Client: The target is a peptidase A2 domain-containing protein from Bacteria candidate phyla: MNFPYFKIPALDPNRKWISRPVIPIRIYGPIDNIAIDALIDSGADISLFNLEIGKRLGLDFSDSQIENFLGIGGDGIAAYIYEIEVKILGMPNSIKIKAGFADSPNVIAILGQEDFFDAYRIKFEKYRNIIEINPVSRR

The starting nanobody, numbered sequentially, is: QVQLVESGGGLVQAGGSLRLSCAASGSIFNIRLMGWYRQAPGKQRELVAAIYPGRGIYYADSVKGRFTLSRDNAKNTVYLQMNSLKPEDTAVYYCNVEARKEYWGQGTQVTVSS

Here is the predicted structure of the unmutated complex.
């Protein structure tokens, strides 16, 4: 399955836009499910979502494990760990991933290495404006 | 509430054409995907073609160059023009819209005879 890169306005006034490897997903929680755009980030160890997304889904963080993640510049981001179900829009099946939910304005939605990159073969062809994603046959 | 109504399926000879239509009975806001899946007997449902608003149009490799997906924004209708049909295209075709909620049509049969 192929996705185009997501175009956003460039900060540089000499360019119209920049392209990011962003895909549409649906996240499922106990009381709700929501569709969002998520960045595919091979440099992230786990998937990270804003805590407000978790609250909308009805996640109960009272028993959740808290982990710290090192940011750029050495500052940590505290995140509540939860297992969630995620579907890439246009794929027939969802997968379960372990994800962090962080109360940080810099965290919106990131798909990281753990579980997500285990479930899909991902090919980045930015020069063709193509992200190719296919499920692995044995997951 | 809102329902998707599919039409345009039927029986056609190989090499022929069909045009599928999917109309929403009401307004759907903040659409992230609209398109068509298909499912043949004994097979998994697969995405055939989809519009990702603001991003572009996806086609499965098996239908590229033969199928064309288009949208009439004024009528909240999506069309699948299917040309050069093959027996392998025989399936139930489902309209899908992904927005705040997931919307699915009931399916329309396409049968391509050799």
């Amino acid at each position: 399955m192929n996705f185009p890169y997501f175009k956003i306005p460039a900060l540089d006034p000499n360019r119209k836009w920049i392209s990011r490897p962003v895909i549409p997903i649906r996240i499922y929680g106990p009381i709700d499910n929501i569709a969002i755009d998520a960045l595919i980030d091979s440099g992230a160890d786990i998937s990270l979502f804003n805590l407000e997304i978790g609250k909308r889904l009805g996640l109960d963080f009272s028993d959740s494990q808290i982990e710290n993640f090192l940011g750029i510049g050495g500052d940590g981001i505290a995140a509540y760990i939860y297992e969630i179900e995620v579907k890439i829009l246009g794929m027939p099946n969802s997968i379960k991933i372990k994800a962090g939910f962080a109360d940080s304005p810099n965290v919106i939605a990131i798909l990281g290495q753990e579980d997500f990159f285990d479930a899909y073969r991902i090919k980045f062809e930015k020069y063709r404006n193509i992200i190719e994603i296919n499920p692995v046959s044995r997951r | 509430q809102v329902q998707l109504v599919e039409s345009g399926g039927g029986l056609v000879q190989a090499g022929g054409s069909l045009r599928l239509s999917c109309a929403a009975s009401g307004s759907i806001f903040n659409i992230r995907l609209m398109g068509w899946y298909r499912q043949a007997p004994g097979k998994q449902r697969e995405l055939v073609a989809a519009i990702y608003p603001g991003r572009g149009i996806y086609y499965a490799d098996s239908v590229k160059g033969r199928f064309t997906l288009s949208r009439d924004n004024a009528k909240n209708t999506v069309y699948l023009q299917m040309n050069s049909l093959k027996p392998e295209d025989t399936a139930v075709y489902y309209c899908n819209v992904e927005a705040r909620k997931e919307y699915w049509g009931q399916g329309t049969q396409v049968t391509v005879s050799s």

Consultant: Every structure and outcome here is a prediction, with no measured affinity behind it.

Client: Binder Leu33, in CDR1, packs against target Leu89. Is the Leu33Met mutant predicted to hold on as well as the starting design?

Consultant: Yes, about as well. Methionine keeps Leu89 and also reaches Gly90, so it appears to fill the same hydrophobic role. The starting design remains our template, the best so far.

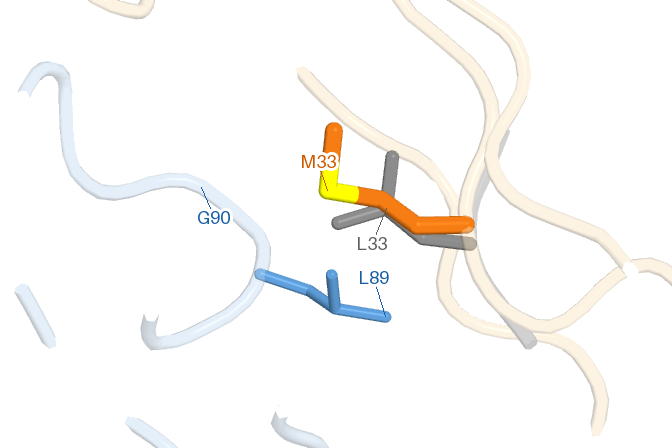
Leu33Met beside target Leu89 and Gly90, with the old side chain gray, the new one orange and target residues blue. Throughout, dashed lines are the polar contacts of just the one model drawn; some don't hold up in repeat predictions, and the text doesn't count them.

Client: In CDR2, Tyr52 rests on target Phe3 and Pro24 and hydrogen-bonds to Leu89's backbone, while Gly56 grazes Pro4. In CDR3, Glu102 lies against target Arg26 and pairs with Lys87. Would Tyr52Ile, Gly56His and Glu102Ser make the complex more or less stable?

Consultant: Much less stable, by prediction, with no reliable pose. Losing the aromatic ring, its hydroxyl or the acid could matter, as could replacing glycine, but the effects can't be separated.

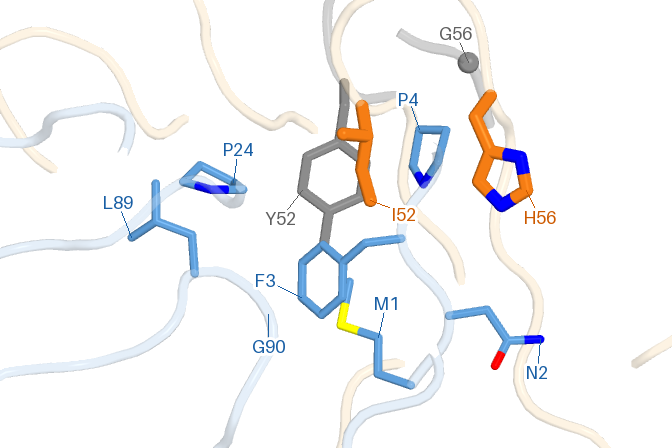
Tyr52Ile and Gly56His with target residues including Phe3, Pro4, Pro24 and Leu89.

Client: Binder Arg32, in CDR1, touches target Ala35, Ile36 and Leu89, bonding to Ala35's backbone and pairing with Asp37. Arg100, in CDR3, pairs with target Asp32 and hydrogen-bonds to Arg26 and Asn33. Do Arg32Tyr, Leu33Ile and Arg100Trp undermine the template?

Consultant: Yes, severely in the prediction, which finds no convincing placement. Both arginines lose their charge and the side chain facing Leu89 changes shape, so no single mutation can be blamed.

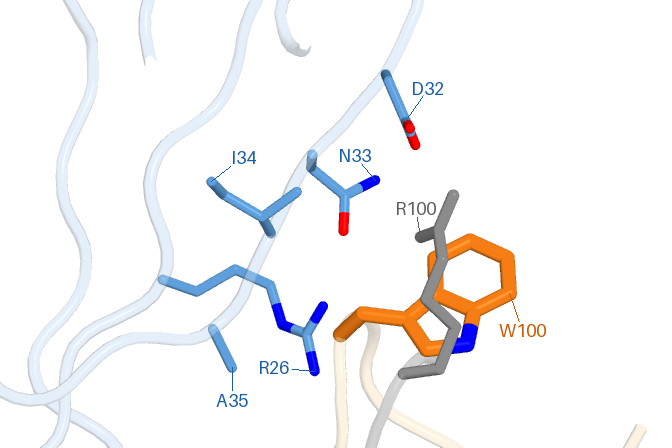
Arg100Trp overlaid on the template's pose, near target Arg26, Asp32 and Asn33.

Client: Glu98, in CDR3, forms salt bridges with target Arg26 and Lys87 and touches Leu89. Rate Glu98His: helps, hurts or neutral?

Consultant: It is predicted to hurt badly, leaving the pose uncertain. A mostly uncharged histidine probably cannot replace an acid beside those positive side chains.

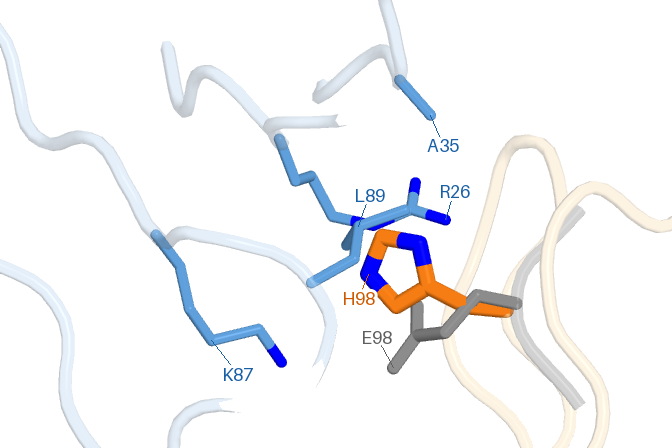
Glu98His overlaid on the template's pose, near target Arg26, Lys87 and Leu89.

Client: Binder Gly56 only brushes target Pro4. Does the Gly56Val mutant still hold on as well?

Consultant: No, it is predicted to hold far less well, with no dependable pose. The contacts don't explain this. Perhaps CDR2 needs a backbone shape that glycine adopts easily and branched valine resists.

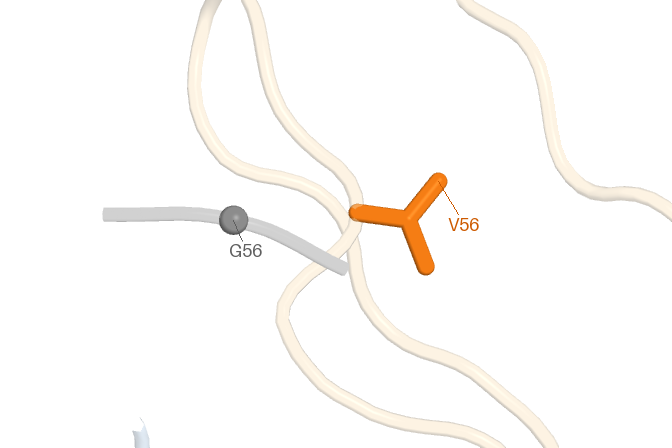
Gly56Val overlaid on the template's pose, with no target residue close enough to draw.

Client: Take the binder residues facing target Leu89, Pro4 and Lys87 again. Would Leu33Glu, Gly56Pro and Glu102Asn together give a more or less stable complex?

Consultant: Less stable, as modelled, and the placement is doubtful. A charge against hydrophobic Leu89, a stiffened loop and a lost salt bridge are all plausible causes.

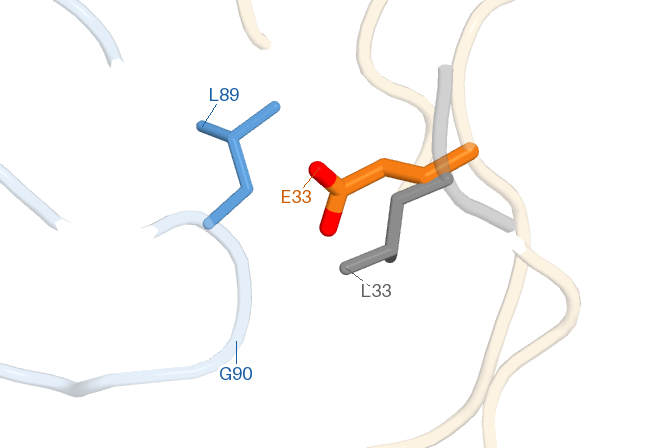
Leu33Glu overlaid on the template's pose, beside target Leu89 and Gly90.

Client: Binder Arg100 engages target Asp32 and Asn33, and its backbone bonds to Arg26. Does Arg100Lys undermine that?

Consultant: The mutant is predicted to keep pace overall. Lysine retains the backbone bond, loses the Asp32 and Asn33 links and sits near the like charge of target Arg56. Those lost links seem dispensable. The template stays unchanged.

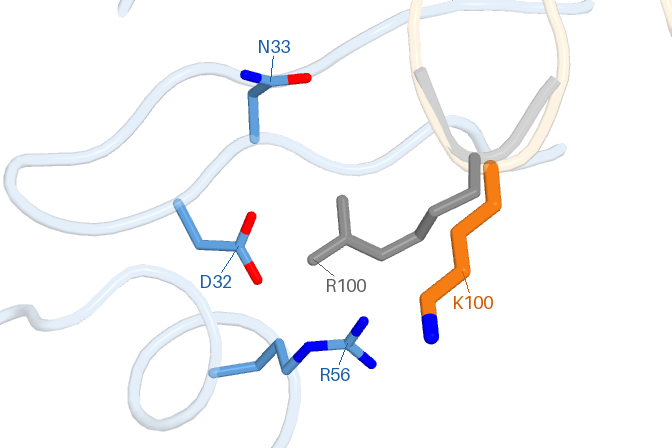
Arg100Lys with target Asp32, Asn33 and Arg56.

Client: Binder Arg32 lies across target Ala35, Ile36 and Leu89, with polar links to Ala35 and Asp37. How does Arg32Trp rate?

Consultant: It helps greatly in the prediction and becomes the template. Tryptophan gives up the polar links but covers Pro24, Ala35, Ile36, Asp37 and Leu89, while binder Arg55 takes over pairing with Asp37. A broad ring likely suits this largely hydrophobic patch.

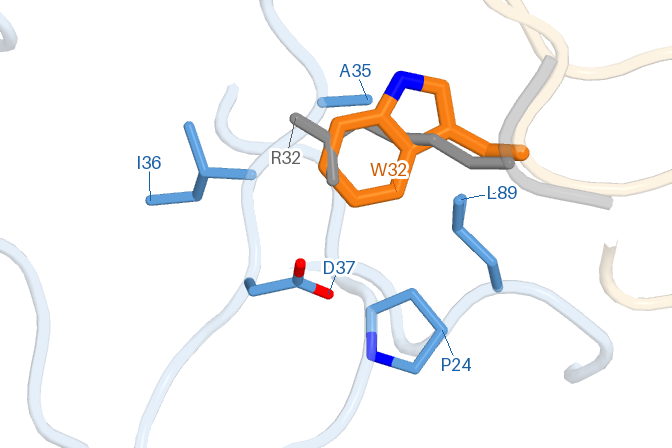
Arg32Trp with target Pro24, Ala35, Ile36, Asp37 and Leu89.

Client: Besides pairing with Asp37, Arg55 in CDR2 hydrogen-bonds to the backbone of target Pro4 and Val22. Trp32 covers its patch, and Arg100 still meets target Arg26, Asp32 and Asn33. With Trp32Phe, Arg55Phe and Arg100Met, does the binder hold on as well?

Consultant: No, the predicted hold is far weaker, and no trustworthy pose emerges. Phenylalanine cannot make Arg55's polar bonds and offers less surface than Trp32, though neither effect is isolated.

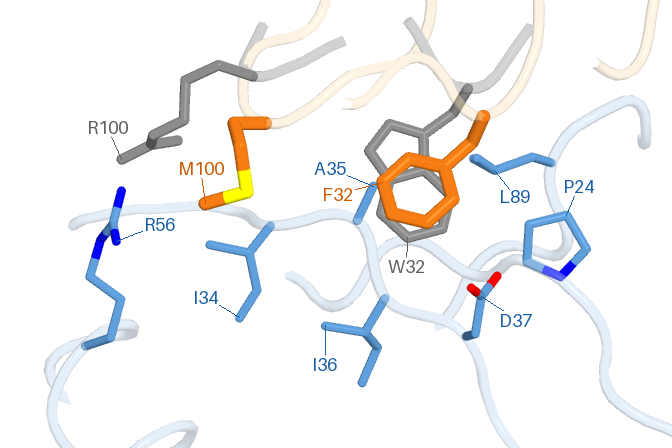
Trp32Phe and Arg100Met with target residues including Pro24, Ala35, Asp37, Arg56 and Leu89.

Client: Tyr58, in CDR2, rests on target Met1. If Arg55Ile, Tyr58Trp and Arg100Tyr replaced it and those same arginines, would stability rise or fall?

Consultant: It is expected to fall sharply, with the pose unresolved. Losing Arg55's bonds to Pro4, Val22 and Asp37 is again a suspect, but the new rings could also contribute.

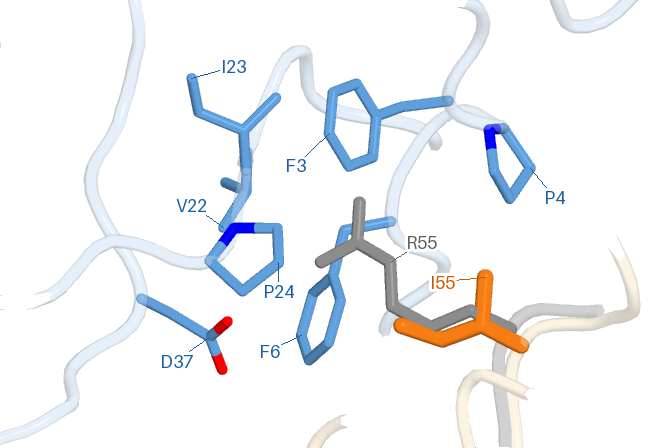
Arg55Ile overlaid on the template's pose, near target Pro4, Val22 and Asp37.

Client: Binder Leu33 touches target Leu89, Arg100 pairs with target Asp32, and Lys101 in CDR3 skims Arg26. Do Leu33Met, Arg100Asp and Lys101Arg undermine the template?

Consultant: No, they are predicted to build on it, and all are carried forward. Met33 adds Gly90, and framework Tyr37 gains contact with target Pro92. Asp100 keeps only the backbone bond to Arg26, which Arg101 still just skims. An acid may suit the nearby target arginines, and Leu33Met alone was neutral earlier, but the credit belongs to the set.

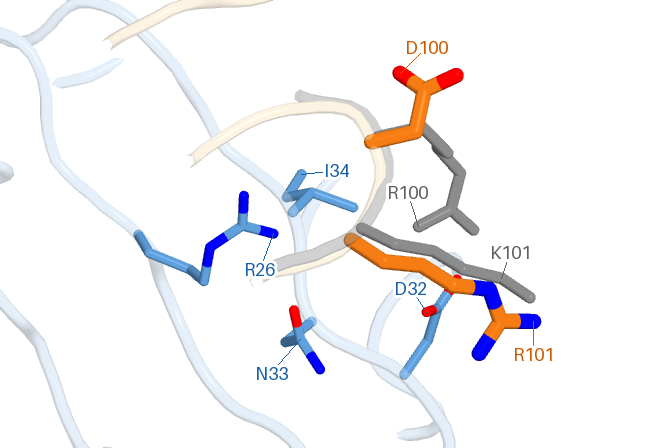
Arg100Asp and Lys101Arg with target Arg26, Asp32, Asn33 and Ile34.

Client: Binder Tyr52 contacts target Phe3, Pro24 and Leu89. Glu98 pairs with Arg26 and Lys87, and Glu102 meets both while also hydrogen-bonding to Tyr28. What is the verdict on Tyr52Phe, Glu98Arg and Glu102Trp?

Consultant: They hurt greatly in the model, and the binder docks differently. Phe52 lands on target Ile8, Arg98 meets Phe6 and Asp37, and Trp102 finds no lasting partner. Removing both acids probably dislodges CDR3 from the basic patch, though the lost hydroxyl may matter too.

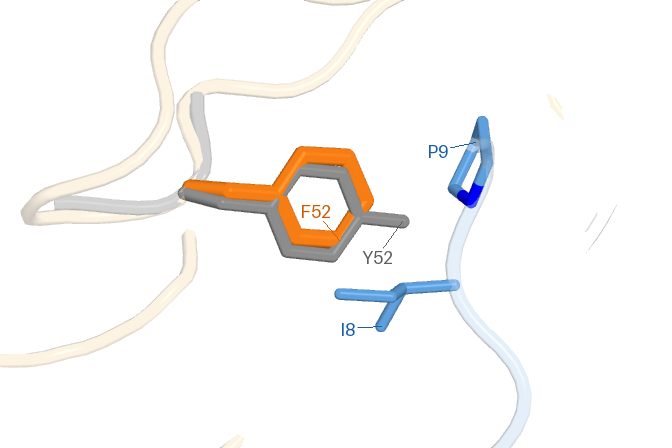
Tyr52Phe near target Ile8 and Pro9, with the template overlaid on the mutant's pose.

Client: Binder Trp32 spans target Pro24, Ala35, Ile36, Asp37 and Leu89. Does the Trp32Arg mutant hold on as well?

Consultant: No, it is predicted to hold less well. Arginine regains its bonds to Ala35 and Asp37 but loses Pro24. Binder Arg55 gives up Asp37 and touches target Phe6. This supports the idea that broad packing is worth more here than a charge.

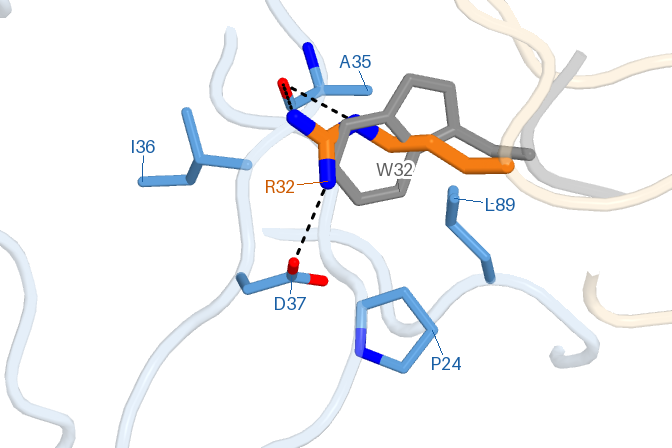
Trp32Arg with target Pro24, Ala35, Ile36, Asp37 and Leu89.

Client: Binder Glu98 bridges target Arg26 and Lys87 next to Leu89. Would Glu98Val make the complex more or less stable?

Consultant: Far less stable, as computed, with no credible pose. Valine might suit Leu89 but offers the basic residues nothing. As with histidine, the missing negative charge is the likely cause.

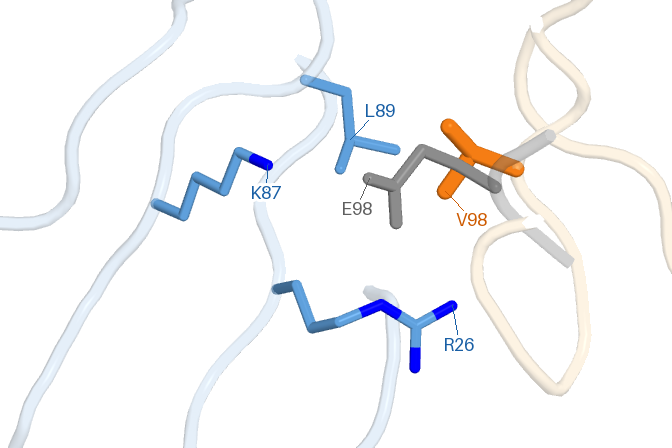
Glu98Val with target Arg26, Lys87 and Leu89.

Client: Binder Glu102 lies against target Arg26, hydrogen-bonds to Tyr28 and pairs with Lys87. Does Glu102Arg undermine the template?

Consultant: Yes, heavily by prediction, and the binder has no well-defined position. Reversing the charge probably turns attraction to Arg26 and Lys87 into repulsion.

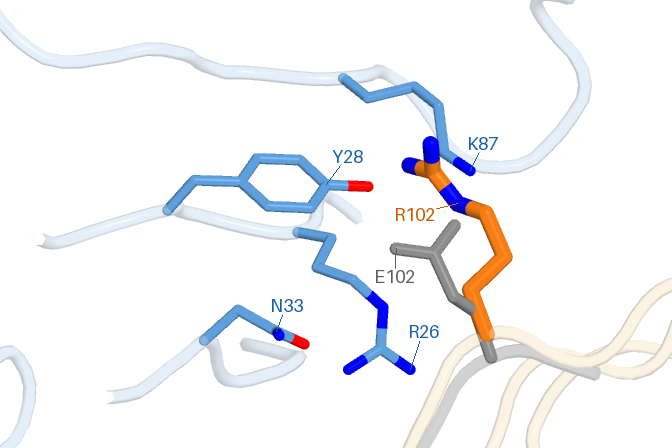
Glu102Arg overlaid on the template's pose, near target Arg26, Tyr28 and Lys87.

Client: Binder Trp32 covers the patch between target Pro24, Ala35 and Leu89. Does Trp32Val help, hurt or change little?

Consultant: It is predicted to hurt a great deal. Valine scarcely reaches Ala35 and Leu89. Binder Arg55 picks up target Phe6 and Pro24 but loses its bond to Pro4. Hydrophobicity without reach seems insufficient.

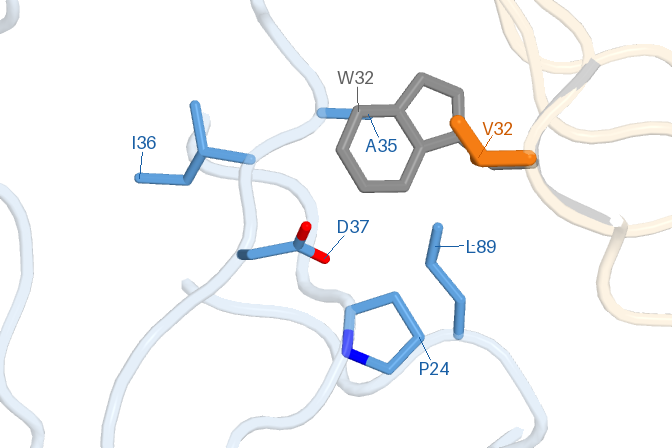
Trp32Val with target Pro24, Ala35, Ile36, Asp37 and Leu89.

Client: Which design comes out best?

Consultant: The one carrying Arg32Trp, Leu33Met, Arg100Asp and Lys101Arg, predicted to be far better than the start, with a confidently modelled interface: QVQLVESGGGLVQAGGSLRLSCAASGSIFNIWMMGWYRQAPGKQRELVAAIYPGRGIYYADSVKGRFTLSRDNAKNTVYLQMNSLKPEDTAVYYCNVEADREYWGQGTQVTVSS

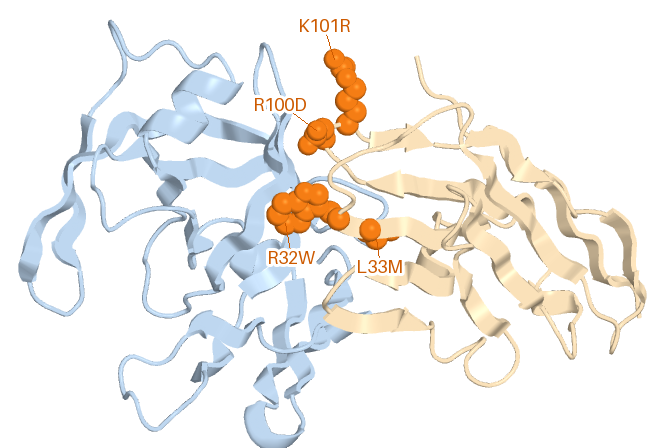
The whole final complex, with the target pale blue, the binder pale orange and the side chains that differ from the start as orange spheres.

Client: What does this target want from a binder?

Consultant: The predictions favor hydrophobic cover around target Leu89, flanked by matched charges. That means tryptophan at binder position 32, methionine or leucine at 33, and framework Tyr37, Arg45 and Leu47 against the target's loop from Gly90 to Pro92.

They favor Glu98 and Glu102 facing target Arg26 and Lys87, with the backbone at binder positions 99 and 100 bonding to Arg26. Position 100 accepts arginine, lysine or, in the final combination, aspartate. In CDR2 they favor keeping Gly56. Tyr52, Arg55 and Tyr58 also look worth keeping for their contacts along the target's N-terminal stretch, though they were changed only in combination.

They disfavor a small side chain at 32, an uncharged one at 98, a positive one at 102 and valine at 56, even though that position hardly meets the target.